# Fitting a nanobody to an AbrB-family regulator

A surface that mixes oily side chains with charged ones poses a chemical problem: a binder must cover the first kind without stripping water from the second and leaving them unpaired. The target here, an AbrB-family transcriptional regulator from Peptococcaceae, offers such a site.

Target sequence: MKATGVVRRIDDLGRVVIPKEIRRTLRINNADPLEVFVDGKGKVILKKYEPIQDLSKYAKEYAASLFESLGRKTFICDEENIIAAAGIPAKQSMNKDISDDIKSLIKRDEPTLERDKIVIEGGERFPYILVTPVKLNEHSVGAIIMIADEEMGGLEINLTKTAANFLAKQLH

Starting nanobody (VHH): EVQLVESGGGLVQAGGSLRLFCAASGFTVSDYNMAWLRQAPGKRREWVALIYSDGNTYYADSVKDRFTISRDNAKNTVSLQMNSLKPEDTAIYFCARDGGFRYDLWGQGTQVTVSS

Folding the sequences together gives this model.
């Protein structure tokens, strides 16, 4: 925590000026959205707001890269829904609810290789899946899921772990 | 009634080019995602290229910038233009229909052999 020495008054419309030097240092531009937090100690915290669609964009790029590198059809999900897919038509996958099988596997600490599991609620069983949780501060916020008609191994595990770690940094 | 038939395979020297064709019958190729896969002897089958029903294309890293997948809706065919061929491209090449989550229709394959 850094003291700036700057004191500002709030006006009768609730407005307060963020000093120009602070805006420059934090790369806050005109019209940028800010998210307002309060804590239990009377602090008001402003953080640059990044829309969920930007995080979905990063997930989509990672799914595509994994598919192009490994040839494995790939989903990325949050705790409820598919948020990116590669090698699979978006109509058949995007925004679909994940199955209870996947909701359970997301909570694991490590990647799991599974057989005969349902990925999308109400959908088919897949003979082989890999589920690699995306962890943020010890909590799962989603997963990278690969499906295949043959067993997957260490290459898929290692690459999805790397991608999951990077995605966790983007989701926060 | 529903089938895929590949053609255009053969022997070609390294650095050469070859064009594969996949003729579909019993369904319309533009209604599906279509793919090329390949299998070298003793190796597992490898995805090569995918064309979505909307026309978007994707390629495996090993063939990107050398291979081009395309579709001719009037002839109901999918093709694979292969340029700058290498000996490691030697394989049986399969055309496959993508039913969404898995390939549900396969051709018999066409042999491509790249000599050094």
């Amino acid at each position: 925590m850094k003291a700036t020495g700057v004191v500002r008054r709030i006006d009768d419309l609730g407005r307060v000026v963020i000093p120009k030097e602070i805006r420059r240092t934090l790369r806050i531009n005109n019209a940028d959205p800010l998210e307002v937090f309060v804590d239990g100690k009377g602090k008001v915290i402003l953080k640059k707001y990044e829309p969920i669609q930007d995080l979905s964009k990063y997930a989509k790029e990672y799914a595509a890269s994994l598919f192009e590198s490994l040839g494995r059809k790939t989903f990325i999900c949050d705790e409820e829904n598919i948020i990116a897919a590669a090698g699979i038509p978006a109509k058949q996958s995007m925004n679909k609810d994940i199955s209870d099988d996947i909701k359970s596997l997301i909570k694991r600490d490590e990647p799991t290789l599974e057989r005969d599991k349902i990925v999308i609620e109400g959908g088919e069983r897949f003979p082989y899946i890999l589920v690699t949780p995306v962890k943020l501060n010890e909590h799962s916020v989603g997963a990278i899921i690969m499906i295949a008609d043959e067993e997957m191994g260490g290459l898929e595990i290692n690459l999805t772990k790397t991608a999951a770690n990077f995605l966790a940094k983007q989701l926060h | 009634e529903v089938q895929l038939v590949e053609s255009g395979g053969g022997l070609v020297q390294a650095g050469g080019s070859l064009r594969l064709f996949c003729a579909a019958s019993g369904f319309t190729v533009s209604d599906y995602n279509m793919a090329w896969l390949r299998q070298a002897p003793g190796k597992r089958r490898e995805w090569v290229a995918l064309i979505y029903s909307d026309g978007n294309t994707y390629y495996a890293d090993s063939v990107k910038d050398r291979f081009t997948i395309s579709r001719d809706n009037a002839k109901n065919t999918v093709s694979l233009q292969m340029n700058s061929l290498k000996p490691e491209d030697t394989a049986i090449y399969f055309c496959a229909r993508d039913g969404g989550f898995r390939y549900d229709l396969w051709g018999q394959g066409t042999q491509v052999t790249v000599s050094s």

Every structure is computed, and every outcome comes from comparing modelled interfaces, with nothing measured. Each round mutates the parent sequence, meaning the best design so far. Numbering runs sequentially along each chain and follows no antibody scheme. The starting nanobody has no reliable placement on the target.

## 1. Asp98Glu

What does a longer acid do in CDR3?

Prediction: Asp98Glu underperforms in silico. Neither version settles convincingly on the target, so contacts cannot explain the drop. Asp98 stays.

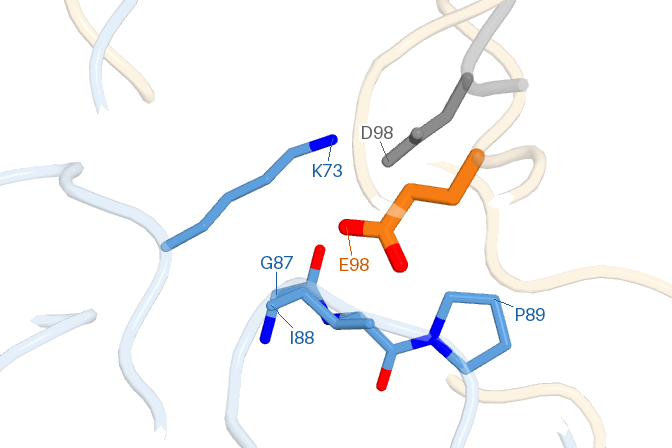
Asp98Glu, with the old side chain gray, the new one orange, and target Lys73, Gly87, Ile88 and Pro89 blue. Here and below, any dashes link polar atoms that lie close in one sampled model; the text goes by what most predictions agree on, which may be fewer bonds.

## 2. Ser53Asp

What follows from adding a negative charge to CDR2?

Prediction: Computed binding goes up with Ser53Asp, which enters the parent sequence. The nanobody now has a credible placement, but Asp53 holds no consistent contact with the target, leaving the gain unexplained at this stage.

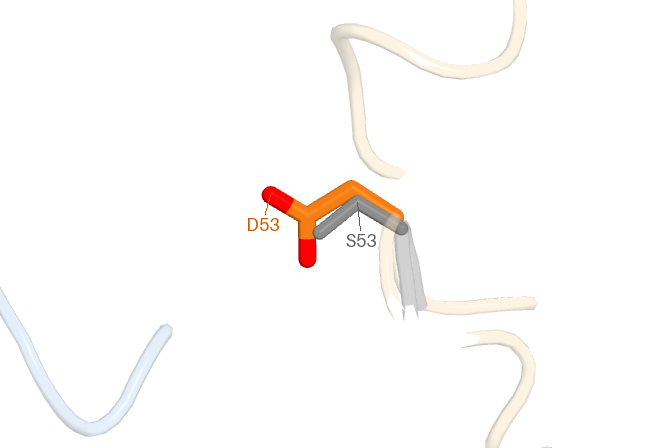
Ser53Asp, with no target residue near enough to draw.

## 3. Gly99Ser

How does CDR3 respond when a glycine gains a small polar side chain?

Prediction: Gly99Ser is predicted to bind much more tightly and is carried forward. Glycine only grazes target Gln92, whereas serine makes a backbone hydrogen bond to it. Serine is less flexible, so it may help by holding the loop in a suitable shape.

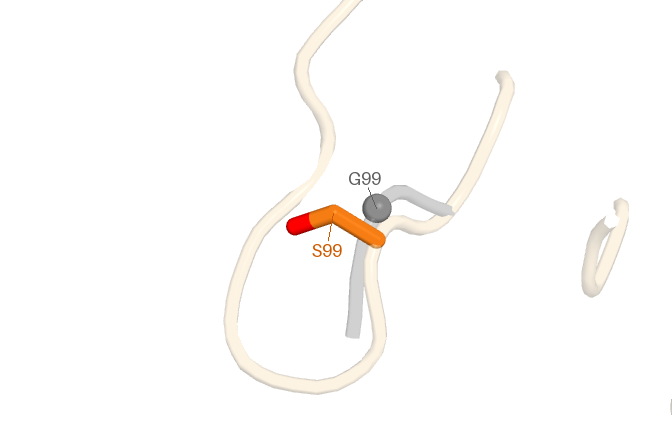
Gly99Ser, with no target residue within drawing distance.

## 4. Gly100Asn

What happens when the neighbouring CDR3 glycine becomes an amide?

Prediction: Computed binding falls steeply with Gly100Asn, and glycine stays. Gly100 makes a backbone hydrogen bond to target Lys73, while the mutant cannot be placed reliably. In this parent sequence, the loop may struggle to accommodate asparagine.

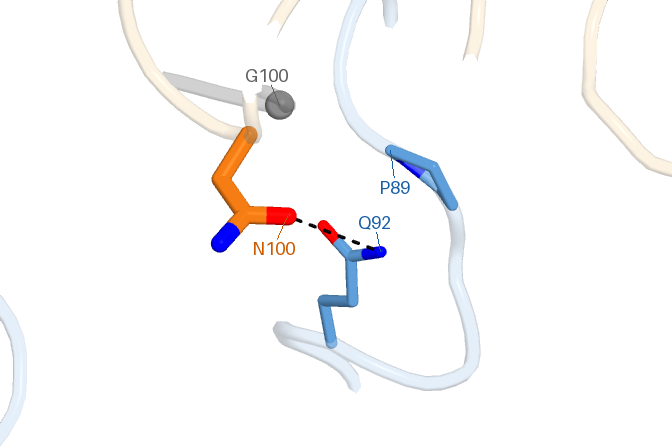
Gly100Asn beside target Pro89 and Gln92.

## 5. Tyr103Trp

What does a larger aromatic ring do further along CDR3?

Prediction: Tyr103Trp underperforms badly in silico and is dropped. Tyr103 merely brushes target Lys73, yet tryptophan leaves the nanobody without a dependable placement. So light a contact does not account for so large a loss.

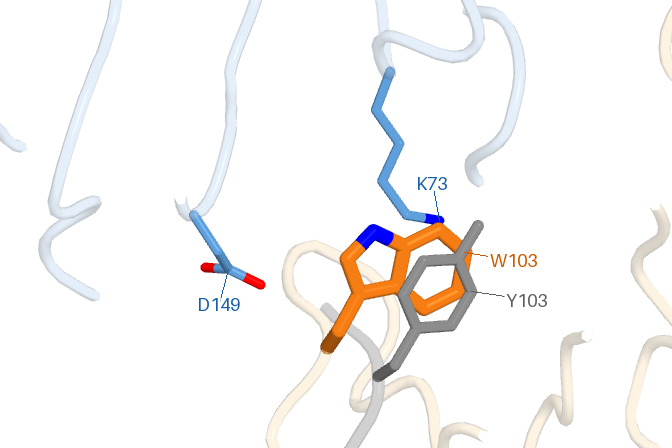
Tyr103Trp with target Lys73 and Asp149.

## 6. Arg102Lys

Does the form of a positive charge matter in CDR3?

Prediction: Arg102Lys is predicted to bind more weakly, so arginine remains. Arg102 forms a salt bridge with target Glu124 and a hydrogen bond to the backbone of target Arg125. Lysine makes neither and only skims target Lys73. Its compact amine probably cannot reproduce the reach and bonding geometry of arginine's flat guanidinium group.

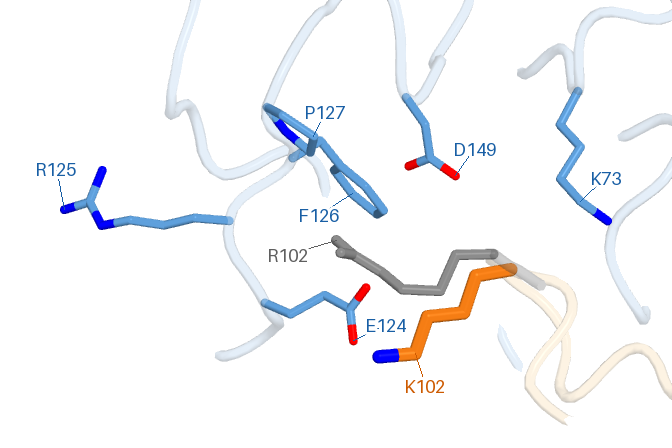
Arg102Lys among target Lys73, Glu124, Arg125 and Phe126.

## 7. Tyr103Asp

What if a small acid replaces the CDR3 tyrosine?

Prediction: Tyr103Asp sends computed binding sharply down and is discarded. The glancing contact with target Lys73 gives way to an uncertain placement. Since both larger and smaller replacements fare poorly, tyrosine may be supporting the loop's own shape.

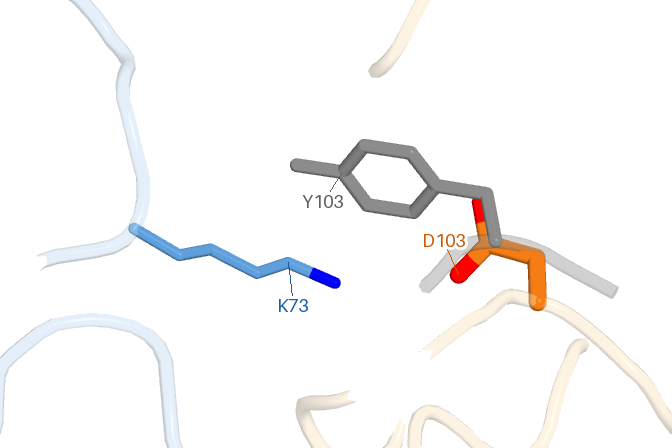
Tyr103Asp next to target Lys73.

## 8. Leu50Phe

How does an aromatic ring fare at the start of CDR2?

Prediction: Leu50Phe is predicted to bind far more weakly, and leucine is kept. Leu50 rests against target Phe67 and Gly87, but the mutant finds no trustworthy arrangement. A rigid ring may be the wrong shape for that space.

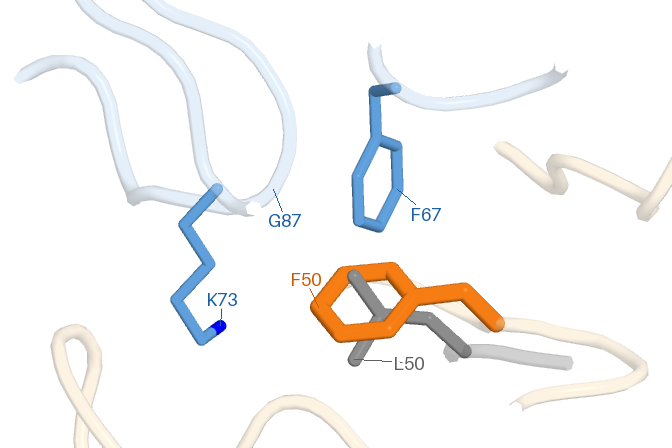
Leu50Phe with target Phe67, Lys73 and Gly87.

## 9. Arg102Trp

What comes of exchanging charge for aromatic surface in CDR3?

Prediction: Arg102Trp leaves computed binding about level and is not adopted. Arginine's salt bridge to target Glu124 and hydrogen bond to the Arg125 backbone disappear. Tryptophan instead hydrogen-bonds to Glu124 and lies against target Phe126, Pro127, Ala148 and Asp149. Elsewhere, binder Trp47 gains packing with target Glu68, and binder Tyr58 with target Ala64 and Phe67. The added packing plausibly offsets the lost charge pair.

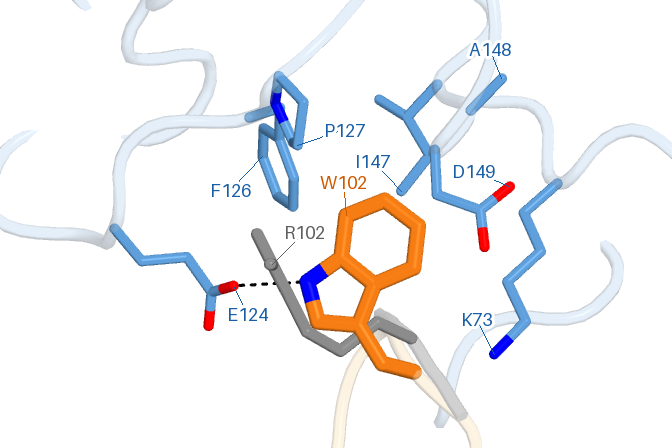
Arg102Trp among target Glu124, Phe126, Pro127, Ala148 and Asp149.

## 10. Phe101Thr

What happens when a CDR3 ring becomes a small alcohol?

Prediction: Phe101Thr roughly matches the parent sequence in silico, and phenylalanine stays. Phe101 nestles among target Phe75, Ile88, Gln92, Ile120, Glu124, Phe126 and Ile147. Threonine keeps the packing with Phe126 and Ile147 and hydrogen-bonds to Glu124. Binder Arg44 gains a salt bridge with target Glu156, while binder Tyr52 loses its packing against target Ile88. The new polar bonds may compensate for burying less oily surface.

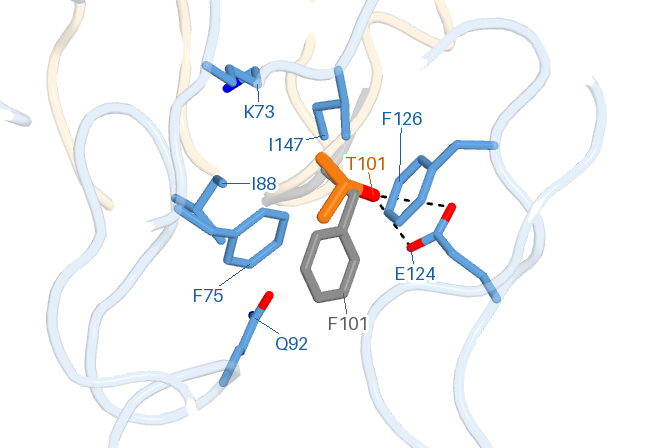
Phe101Thr amid target Phe75, Ile88, Glu124, Phe126 and Ile147.

## 11. Tyr52Val

How does a short aliphatic side chain compare with tyrosine in CDR2?

Prediction: Computed binding goes down with Tyr52Val, which is set aside. Tyr52 hydrogen-bonds to the backbone of target Gly87 and Ile88 and leans on Ile88 and Pro89. Valine retains only Pro89.

Binder Asn33, Trp47 and Tyr58 gain packing with target Pro89, Glu68 and Ala64, respectively, and binder Arg44 no longer sits near the like charge of target Arg72. However, binder Asp61 loses its packing with target Glu68, and binder Ser99 its bond to target Gln92. The losses apparently outweigh the gains.

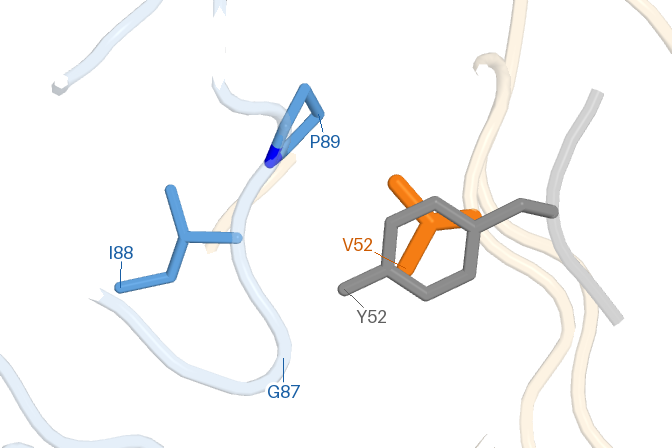
Tyr52Val beside target Gly87, Ile88 and Pro89.

## 12. Leu50Ile

Does it matter where this CDR2 side chain branches?

Prediction: Leu50Ile underperforms by a wide margin in silico, so leucine remains. Its packing against target Phe67 and Gly87 gives way to an unreliable placement. The isomers are equal in size, which suggests, together with the phenylalanine result, that this position depends on shape.

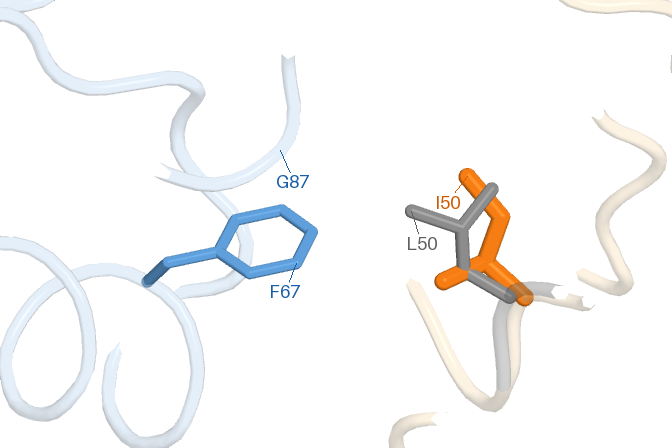
Leu50Ile with target Phe67 and Gly87.

## 13. Tyr52Leu

What does leucine do in place of the same CDR2 tyrosine tested in round 11?

Prediction: Tyr52Leu outperforms the parent sequence in silico and is carried forward. Like valine, leucine gives up tyrosine's hydrogen bonds and Ile88 packing, keeping target Pro89. Binder Asn33, Trp47 and Tyr58 make the same gains as in round 11, while binder Phe101 loses target Ile120.

Those shared gains cannot explain why leucine and valine differ. Leucine's longer reach may allow a fit that preserves the bond from binder Ser99 to target Gln92.

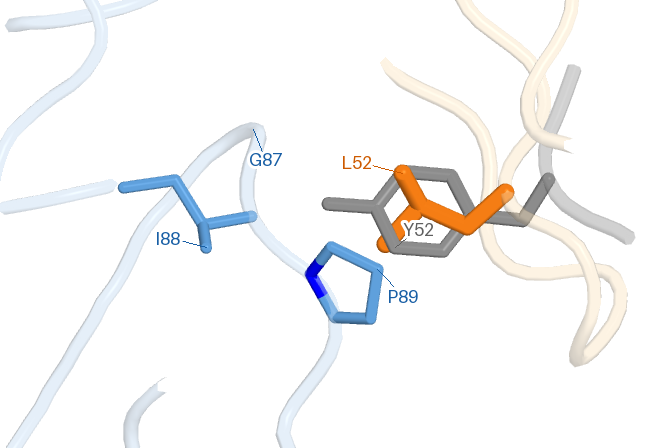
Tyr52Leu beside target Gly87, Ile88 and Pro89.

## 14. Gly100Asn

How does this CDR3 mutation fare with binder Leu52 present?

Prediction: Computed binding is essentially unchanged by Gly100Asn, and glycine is retained. Asparagine keeps the backbone hydrogen bond to target Lys73, adding packing with target Ile88 and hydrogen bonds to target Gln92 and Glu124. Binder Leu52, Lys64 and Phe101 newly meet target Gly87, Glu68 and Pro127, respectively.

In exchange, binder Ser99 loses its bond to Gln92, and Phe101 loses target Phe75 and Ile88. These changes seem to cancel. The contrast with round 4 shows that a mutation's predicted effect can depend on its parent sequence.

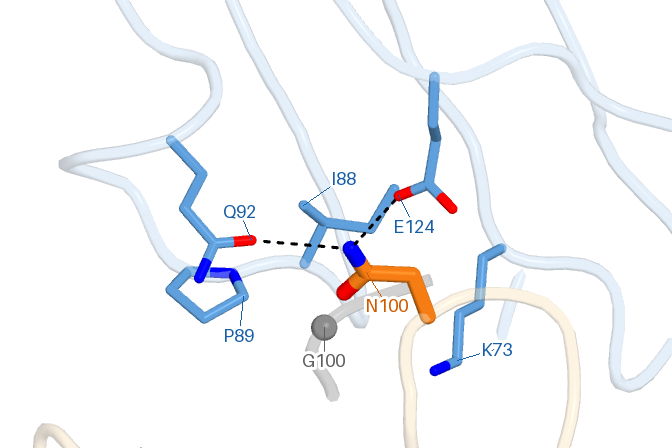
Gly100Asn among target Lys73, Ile88, Gln92 and Glu124.

## 15. Leu52Ile

What follows from swapping the new CDR2 leucine for its isomer?

Prediction: Leu52Ile is predicted to bind much more weakly and is rejected. Leucine sits against target Pro89, whereas isoleucine scarcely reaches target Ile88. Isoleucine and valine both branch next to the backbone, a shape that may fit poorly against this target loop.

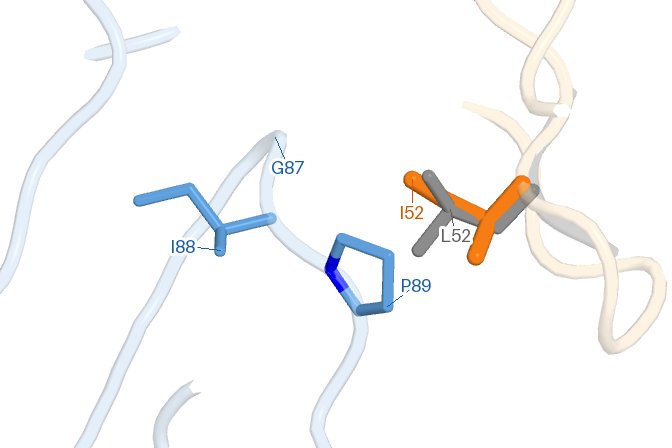
Leu52Ile with target Gly87, Ile88 and Pro89.

## 16. Phe101His

How does a polar ring compare with phenylalanine in CDR3?

Prediction: Computed binding drops heavily with Phe101His, so phenylalanine stays. Phe101 contacts target Phe75, Ile88, Glu124, Phe126 and Ile147. Histidine hydrogen-bonds to Glu124 and lies against Glu124, Phe126 and Pro127. Binder Ser99 loses its bond to target Gln92, and binder Arg102 its salt bridge to target Glu124.

Threonine is tolerated in an earlier parent sequence, so polarity alone is an unlikely cause. Disruption of the neighbouring bonds may matter more.

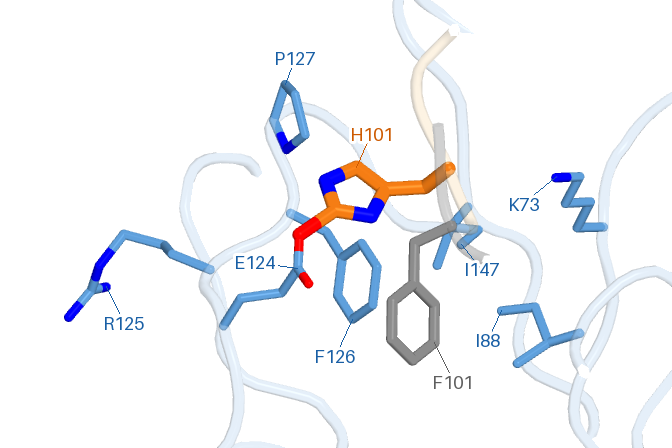
Phe101His amid target Ile88, Glu124, Phe126, Pro127 and Ile147.

## The resulting design

The best design combines Tyr52Leu, Ser53Asp and Gly99Ser. It far outperforms the starting nanobody in silico, and its interface is modelled with confidence.

Final sequence: EVQLVESGGGLVQAGGSLRLFCAASGFTVSDYNMAWLRQAPGKRREWVALILDDGNTYYADSVKDRFTISRDNAKNTVSLQMNSLKPEDTAIYFCARDSGFRYDLWGQGTQVTVSS

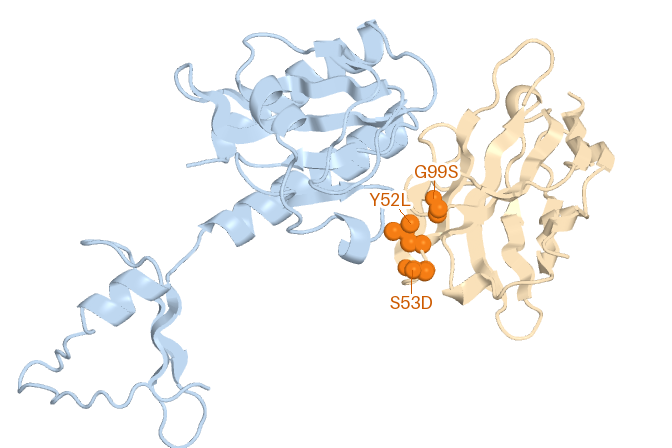
The whole complex, with the target pale blue, the binder pale orange, and the side chains from Tyr52Leu, Ser53Asp and Gly99Ser as orange spheres.

## What this target wants from a binder

In CDR2, the predictions favor leucines at 50 and 52, the first against target Phe67 and Gly87 and the second against target Pro89. They also favor an acid at 53, which pairs with target Lys91 in the final model. Binder Trp47 and Tyr58 cover the target helix around Phe67, while binder Arg44 and Lys64 form salt bridges with target Glu150 and Glu68, though no round tests these positions.

In CDR3, the favored arrangement has Asp98 paired with target Lys73, and small residues, Ser99 and Gly100, making backbone hydrogen bonds to target Gln92 and Lys73. Binder Phe101 covers the hydrophobic patch and Arg102 pairs with target Glu124. Asn100, Thr101 and Trp102 each break even in one parent sequence, although Asn100 is costly alongside Tyr52.

The predictions argue against Glu98, His101 and Lys102, phenylalanine or isoleucine at 50, valine or isoleucine at 52, and tryptophan or aspartate in place of Tyr103. Many of these look conservative, but on this modelled surface, matching a side chain's charge or oiliness does not make up for changing its shape.